# Tuning a minibinder against a PIN domain protein

The target is a PIN domain-containing protein from Bacillota.

Target sequence: MQNMAVLIDTNVLLNYITNREDVYLEPSVKIIEMCAKGELQGYMAFHSLSTIWYVLRKKSGRERRENLRDICKIFRVVAASQVEIMDAIEKDEFDDFEDCLQDKCAKEVGADYIITVNEKDFCHSEIPALNPTDFLERIYN

Starting binder sequence: DVEYTIAVIKVTTNLAQVQMRKAMRENREAGGGDLEGLERALREITEENARKIREVLEAAARQ

The predicted pose of the binder on its target:
Amino acid sequence: MQNMAVLIDTNVLLNYITNREDVYLEPSVKIIEMCAKGELQGYMAFHSLSTIWYVLRKKSGRERRENLRDICKIFRVVAASQVEIMDAIEKDEFDDFEDCLQDKCAKEVGADYIITVNEKDFCHSEIPALNPTDFLERIYN
Amino acid sequence: DVEYTIAVIKVTTNLAQVQMRKAMRENREAGGGDLEGLERALREITEENARKIREVLEAAARQ
Repeated sequence: MQNMAVLIDTNVLLNYITNREDVYLEPSVKIIEMCAKGELQGYMAFHSLSTIWYVLRKKSGRERRENLRDICKIFRVVAASQVEIMDAIEKDEFDDFEDCLQDKCAKEVGADYIITVNEKDFCHSEIPALNPTDFLERIYN
Repeated sequence: DVEYTIAVIKVTTNLAQVQMRKAMRENREAGGGDLEGLERALREITEENARKIREVLEAAARQ
């Protein structure tokens, strides 16, 4: 698969950043390593930065900035356009507005997959959404 | 790019640590074996990657 493009959901990024107990922890970190090594073209939504900042609120400001710097060196950060944001506000079929905005970001960059721990939150997306385990199984056939 | 190189080292180390902790957990659940060996391997991975980061920073400072 030639340098496949993936949009990484905020919770997958949080698995890497926090190493929290999650069934998808190891495959999440594996996918992020693949992005870091250039085996996948990794994208993340701009608003995931603010969520990460909040989740790390008990760390020092230096530690929080180091985590964001590392992520931004690995991933291309994408924002939805004003037109796409207004469309999300007016015609959103997603239960979670944040996920709708991540879908807009994925479309903007032409992502081949959305990698998420909650595939159902992206059931309205035209882009395939896979959990980290299923994604890795897909690309190794 | 020094910052990118350091980011790659950090994620590679984190994956190795996650995989080793998973192996230790699975070993305990199986009633198993050489946990001290797995713990030693985890320390060695961590120390090796810390050394690599120092080398990158030292090389950048010479330029």

All structures and outcomes here are computed predictions, and none has been verified by measurement.

1. Against the target, the L15→Y candidate is predicted to perform far worse than the starting design. L15, on the binder's first helix, rests against the target's V29, K30 and E33. With tyrosine there, the binder has no reliable modelled position on the target, perhaps because the large ring cannot fit where leucine does.

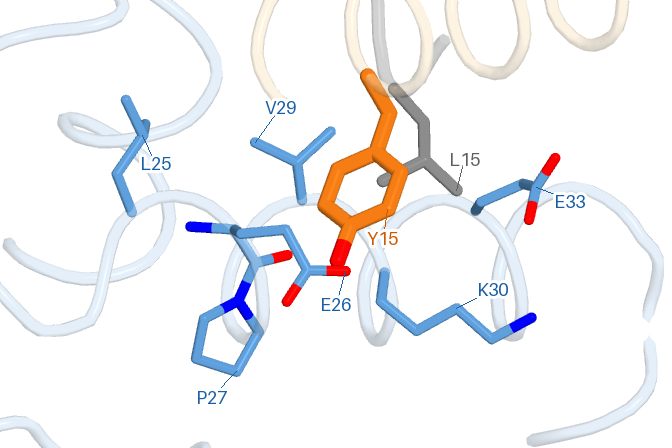
L15→Y overlaid on the earlier pose near target V29, K30 and E33, with the old side chain gray, the new one orange and target residues blue. Throughout, dashed lines are the polar contacts of just the one model drawn; some don't hold up in repeat predictions, and the text doesn't count them.

2. The pair N14→H and V18→W, compared with the starting design, is predicted to reduce affinity sharply. On the first helix, N14 touches target Y16 and hydrogen bonds to target N19, while V18 meets target L25 and E26. No convincing complex emerges with the two rings. Crowding is plausible, though either mutation could be responsible.

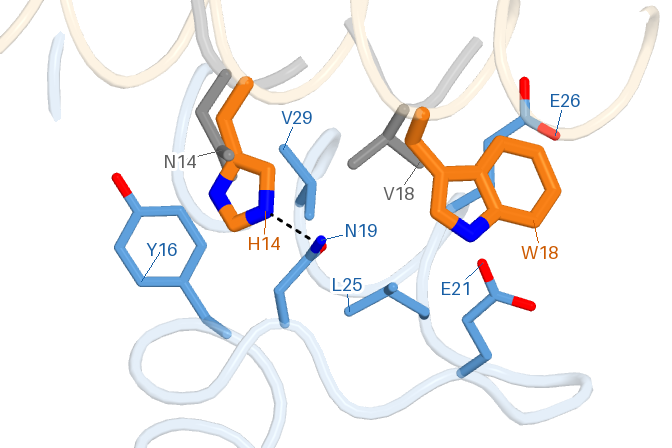
N14→H and V18→W, with target Y16, N19, L25 and E26.

3. With D1→Y, the modelled binder appears to bind much less tightly than the starting design. D1 sits in the loop at the binder's tip and forms a salt bridge with target K73. Tyrosine has no negative charge to offer that lysine, which may be why the binder's placement becomes uncertain.

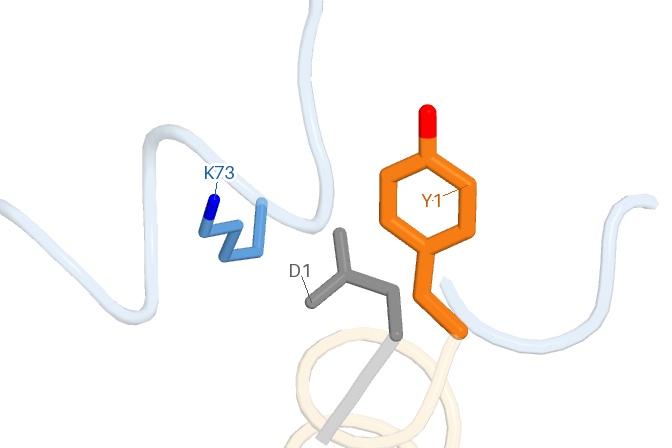
D1→Y beside target K73.

4. Next comes K10→Q, and the prediction against the starting design is far worse. K10 reaches from the first helix to pair with the negative charge of target D70. Glutamine can hydrogen bond but is neutral, and the candidate finds no dependable binding position, suggesting that the charge matters.

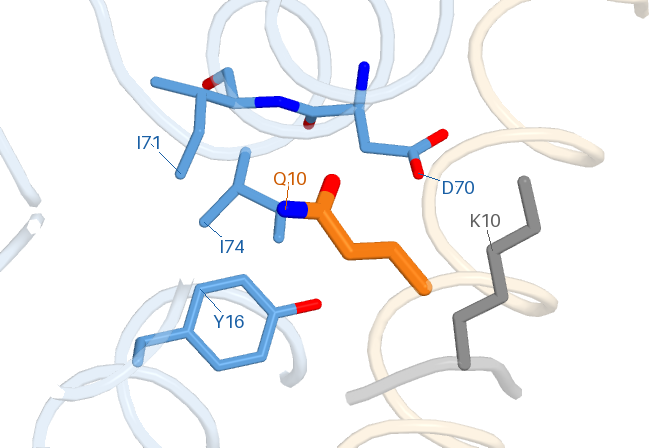
K10→Q overlaid on the earlier pose, with target Y16, D70 and I74.

5. The predicted affinity conferred by V18→Q and Q19→H trails far behind that of the starting design. The first mutation puts a polar group where valine meets target L25 and E26. The second replaces a glutamine that lies against E26 and hydrogen bonds to it. The resulting complex is too uncertain to read, and the two effects cannot be separated.

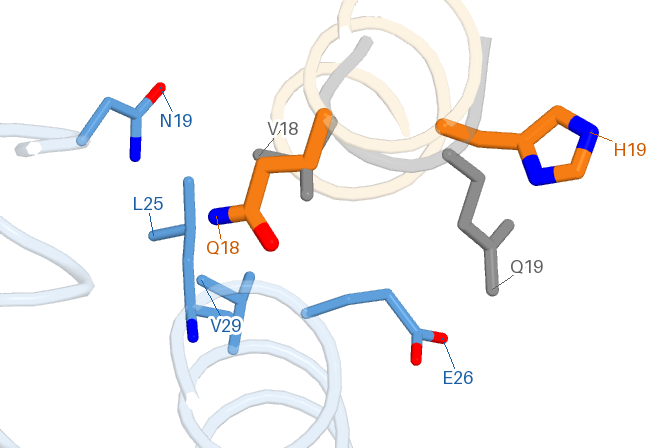
V18→Q and Q19→H overlaid on the earlier pose, with target L25 and E26.

6. Against the target, the candidate with Q19→R and E39→A is predicted to perform better than the starting design. Arginine still lies against target E26, but turns the hydrogen bond into a salt bridge. Elsewhere, binder R21 gains a hydrogen bond to target N19, binder K52 settles against target E33, and binder T12 trades its hydrogen bond with E33 for a packing contact. Position 39, on the second helix, has no steady target contact before or after. The new charge pair is the likelier explanation, though it is never tested alone. Both mutations carry forward into the best design so far.

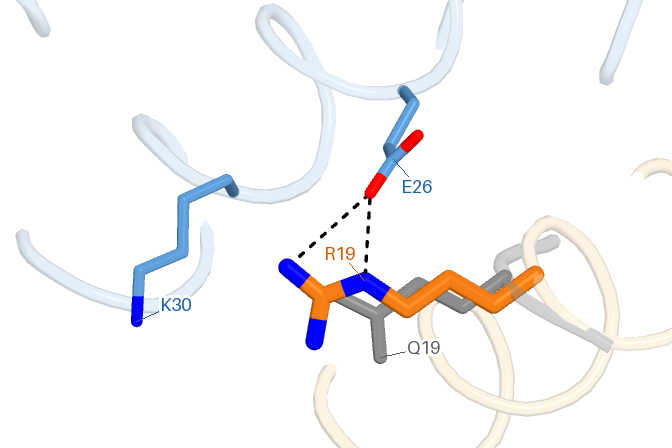
Q19→R, with target E26 and K30.

7. Y4→W with K52→H, compared with the best design so far, is predicted to reduce affinity. On the first helix, tryptophan keeps tyrosine's hydrogen bond to the backbone of target A36 but no longer leans on target K73. On the second, K52 forms a salt bridge with target E33, despite the like charge of target K30 nearby, whereas histidine only grazes target E33 and K37. Binder T12 regains its hydrogen bond to E33, apparently too little to compensate.

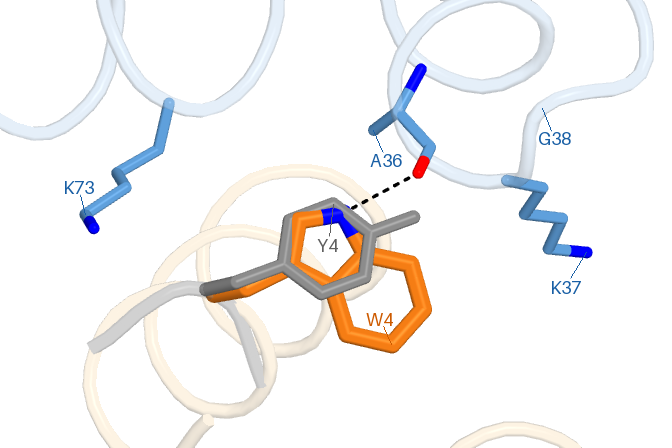
Y4→W, with target A36, K37 and K73.

8. With A7→I, the modelled binder appears to bind about as tightly as the best design so far. Alanine, on the first helix, touches target D70, and isoleucine extends that contact to target K73 and I74. Binder V11 also reaches target A36. However, the salt bridges from binder D1 to target K73 and from binder K22 to target E26 disappear. Gains and losses may cancel, and alanine stays.

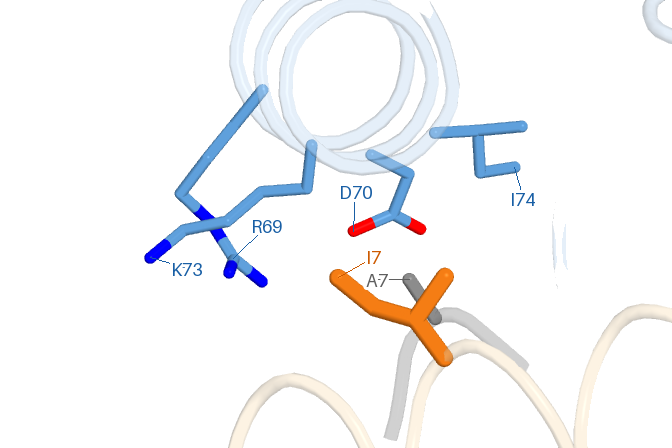
A7→I, with target D70, K73 and I74.

9. For A7→T with L15→V, the computed comparison with the best design so far comes out far worse. Threonine reaches the same target residues as isoleucine, and binder V11 adds contacts with target A36 and I74. But the shorter valine at 15 loses target K30 while keeping V29 and E33, and binder R19 lets go of target E26. Those losses may dominate, although threonine's polar hydroxyl could also contribute.

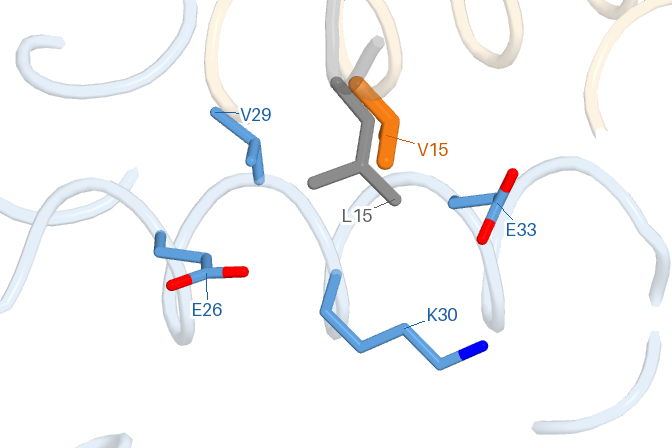
L15→V, with target V29, K30 and E33.

10. The predicted affinity conferred by T12→N falls far short of that of the best design so far. T12 sits mid-helix against target E33, and with asparagine the binder has no well-defined placement. Asparagine lacks threonine's methyl group and may fit less snugly, but the contacts do not explain so large a drop.

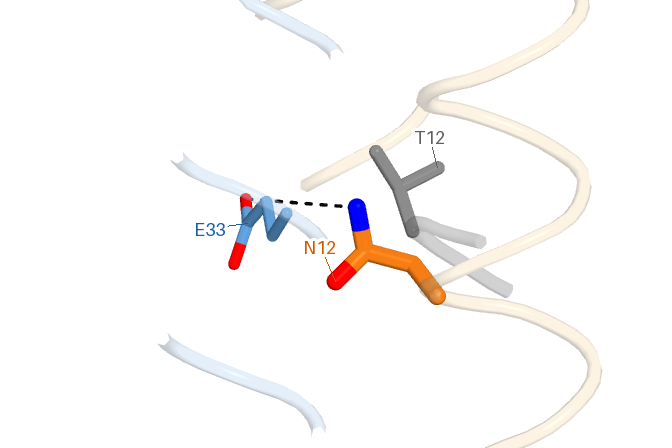
T12→N beside target E33.

11. Against the target, the candidate with N14→L and R21→I is predicted to perform far worse than the best design so far. N14 rests on target Y16 and hydrogen bonds to its backbone, and both N14 and R21 hydrogen bond to target N19. Hydrocarbon side chains cannot make these bonds, a likely reason that no credible complex is modelled.

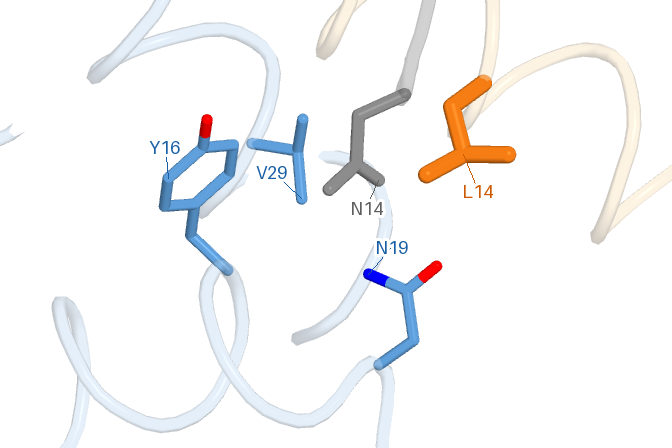
N14→L overlaid on the earlier pose, with target Y16, N19 and V29.

12. V11→E with L15→Y, compared with the best design so far, is predicted to cut affinity severely. V11, in the middle of the first helix, nestles among target Y16, I32 and E33, an unpromising setting for a negative charge. The binding position becomes unclear, but L15→Y does that alone, so this candidate says little about the glutamate.

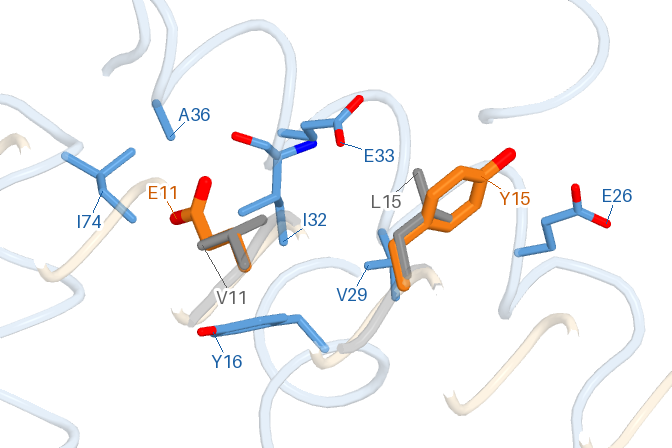
V11→E and L15→Y overlaid on the earlier pose, with target Y16, V29, I32 and E33.

13. With L15→G and V18→G, the modelled binder appears to bind far less tightly than the best design so far. Glycine removes the side chains covering target V29, K30 and E33 at position 15, and target L25 and E26 at position 18. It also tends to loosen helices. Either effect could explain why the binder has no clear place to sit.

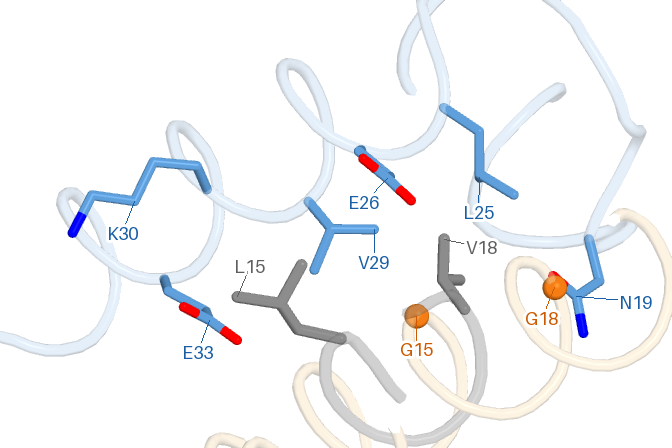
L15→G and V18→G, with target L25, E26, V29, K30 and E33.

14. Next is T46→A, and the prediction against the best design so far is better. Position 46 lies on the second helix, and neither residue makes steady contact with the target. The only interface change is a lost salt bridge between binder R25 and target E21, so the contacts do not explain the gain. Alanine favors helices more than threonine does and may steady the fold. The mutation carries forward.

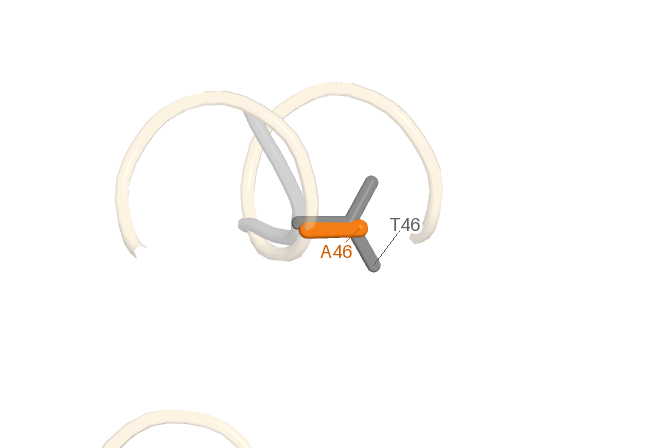
T46→A, with no target residue close enough to be drawn.

15. The expected affinity conferred by K10→H and V18→Y lags far behind that of the best design so far. Histidine, shorter than lysine and mostly neutral, is a poor substitute in the salt bridge with target D70. Tyrosine adds bulk where valine meets target L25 and E26. No trustworthy complex results, and either change might be the cause.

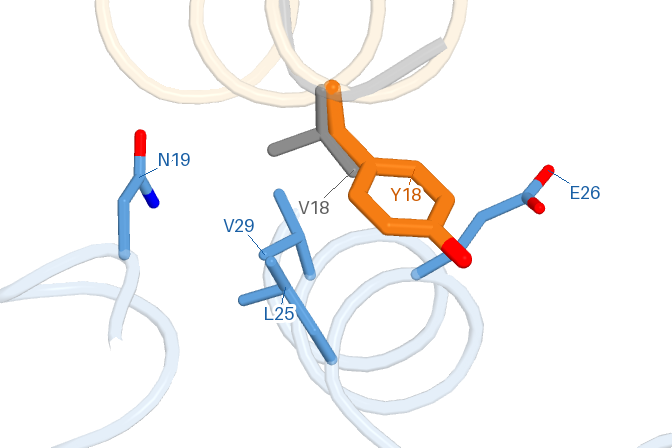
V18→Y overlaid on the earlier pose, with target N19, L25 and E26.

16. Against the target, the candidate with Y4→R and K22→R is predicted to perform worse than the best design so far. R4 keeps the hydrogen bond to the backbone of target A36 and adds one to target K73. Farther along the first helix, R22 preserves the salt bridge with target E26, and binder R25 pairs with target E21 again. These contacts do not account for the decline, though the missing aromatic ring may matter.

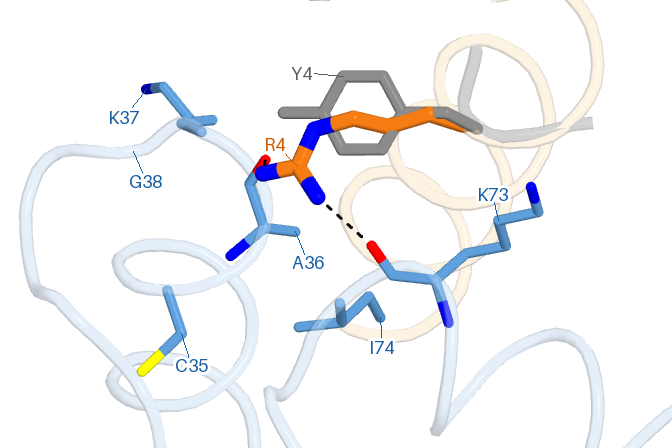
Y4→R, with target A36, K37 and K73.

17. V11→E alone, compared with the best design so far, is predicted to reduce affinity greatly. Even with L15 intact, the binder's placement is unresolved. Replacing valine probably buries a charge against target Y16 and I32 while pressing it toward the like charge of target E33.

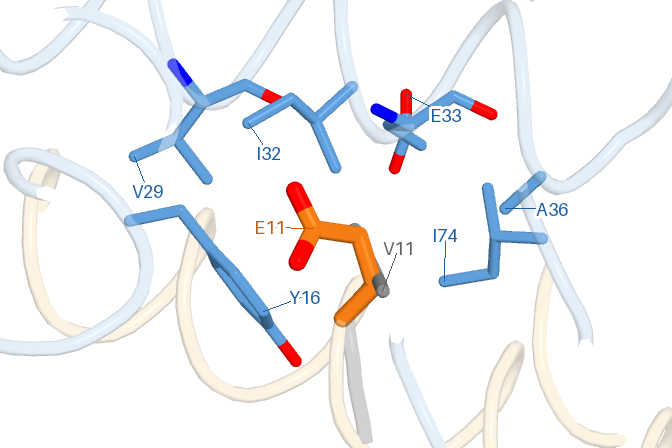
V11→E overlaid on the earlier pose, with target Y16, I32 and E33.

18. With A7→H and L15→D, the modelled binder appears to bind much less tightly than the best design so far. Histidine brings a polar ring to alanine's spot against target D70 and I74. Aspartate replaces leucine's nonpolar surface with a negative charge beside target V29 and E33. Both could contribute to the lack of a reliable binding position.

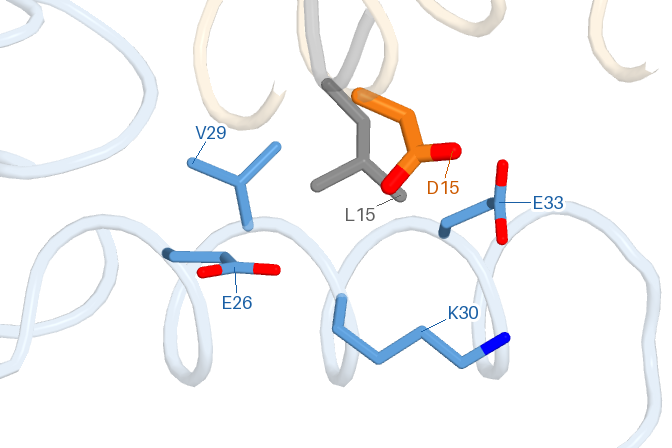
L15→D overlaid on the earlier pose, with target V29, K30 and E33.

19. For A7→S, the computed comparison with the best design so far comes out worse. Alanine fits against target D70 and I74, whereas serine only brushes target D70 and K73. Binder R25 regains its salt bridge with target E21, without rescuing the result. Since the larger isoleucine is tolerated, polarity seems a likelier problem than size.

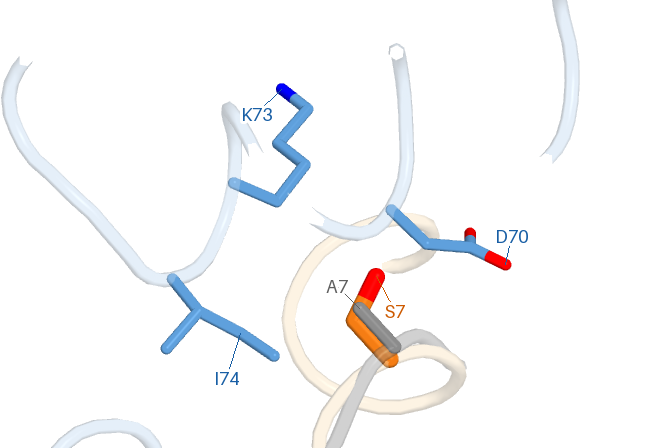
A7→S, with target D70, K73 and I74.

The best design overall is candidate 14, which carries Q19→R, E39→A and T46→A and is predicted to bind far better than the starting design, with a confidently modelled interface.

Final binder sequence: DVEYTIAVIKVTTNLAQVRMRKAMRENREAGGGDLEGLARALREIAEENARKIREVLEAAARQ

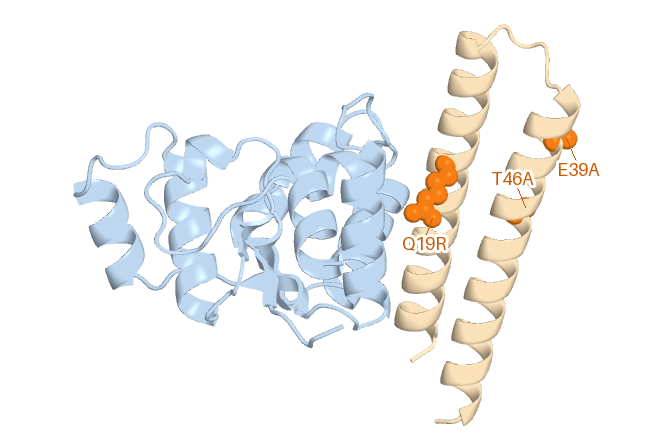
The final complex, with the target pale blue, the binder pale orange and the side chains changed by Q19→R, E39→A and T46→A as orange spheres.

The predictions favor a binder whose first helix presents a stripe of modest nonpolar side chains: V11 against target Y16, I32 and E33, L15 against target V29, K30 and E33, and V18 against target L25 and E26. Binder V8 adds contact with target A36, and position 7 accepts alanine or isoleucine near target I74.

Around that stripe, they favor complementary charges. Binder D1 and E3 face target K73, binder K10 faces target D70, binder R19 and K22 face target E26, and binder K52 faces target E33. They also favor keeping the hydrogen bonds from binder N14 and R21 to target N19, along with binder Y4 beside target A36 and binder T12 beside target E33. Away from the interface, they prefer alanine to threonine at position 46.

The changes to avoid, by these predictions, are negative charge or bulky rings along the nonpolar stripe, trimming L15 and V18, and neutralizing D1 or K10. Extra contacts alone do not guarantee tighter predicted binding.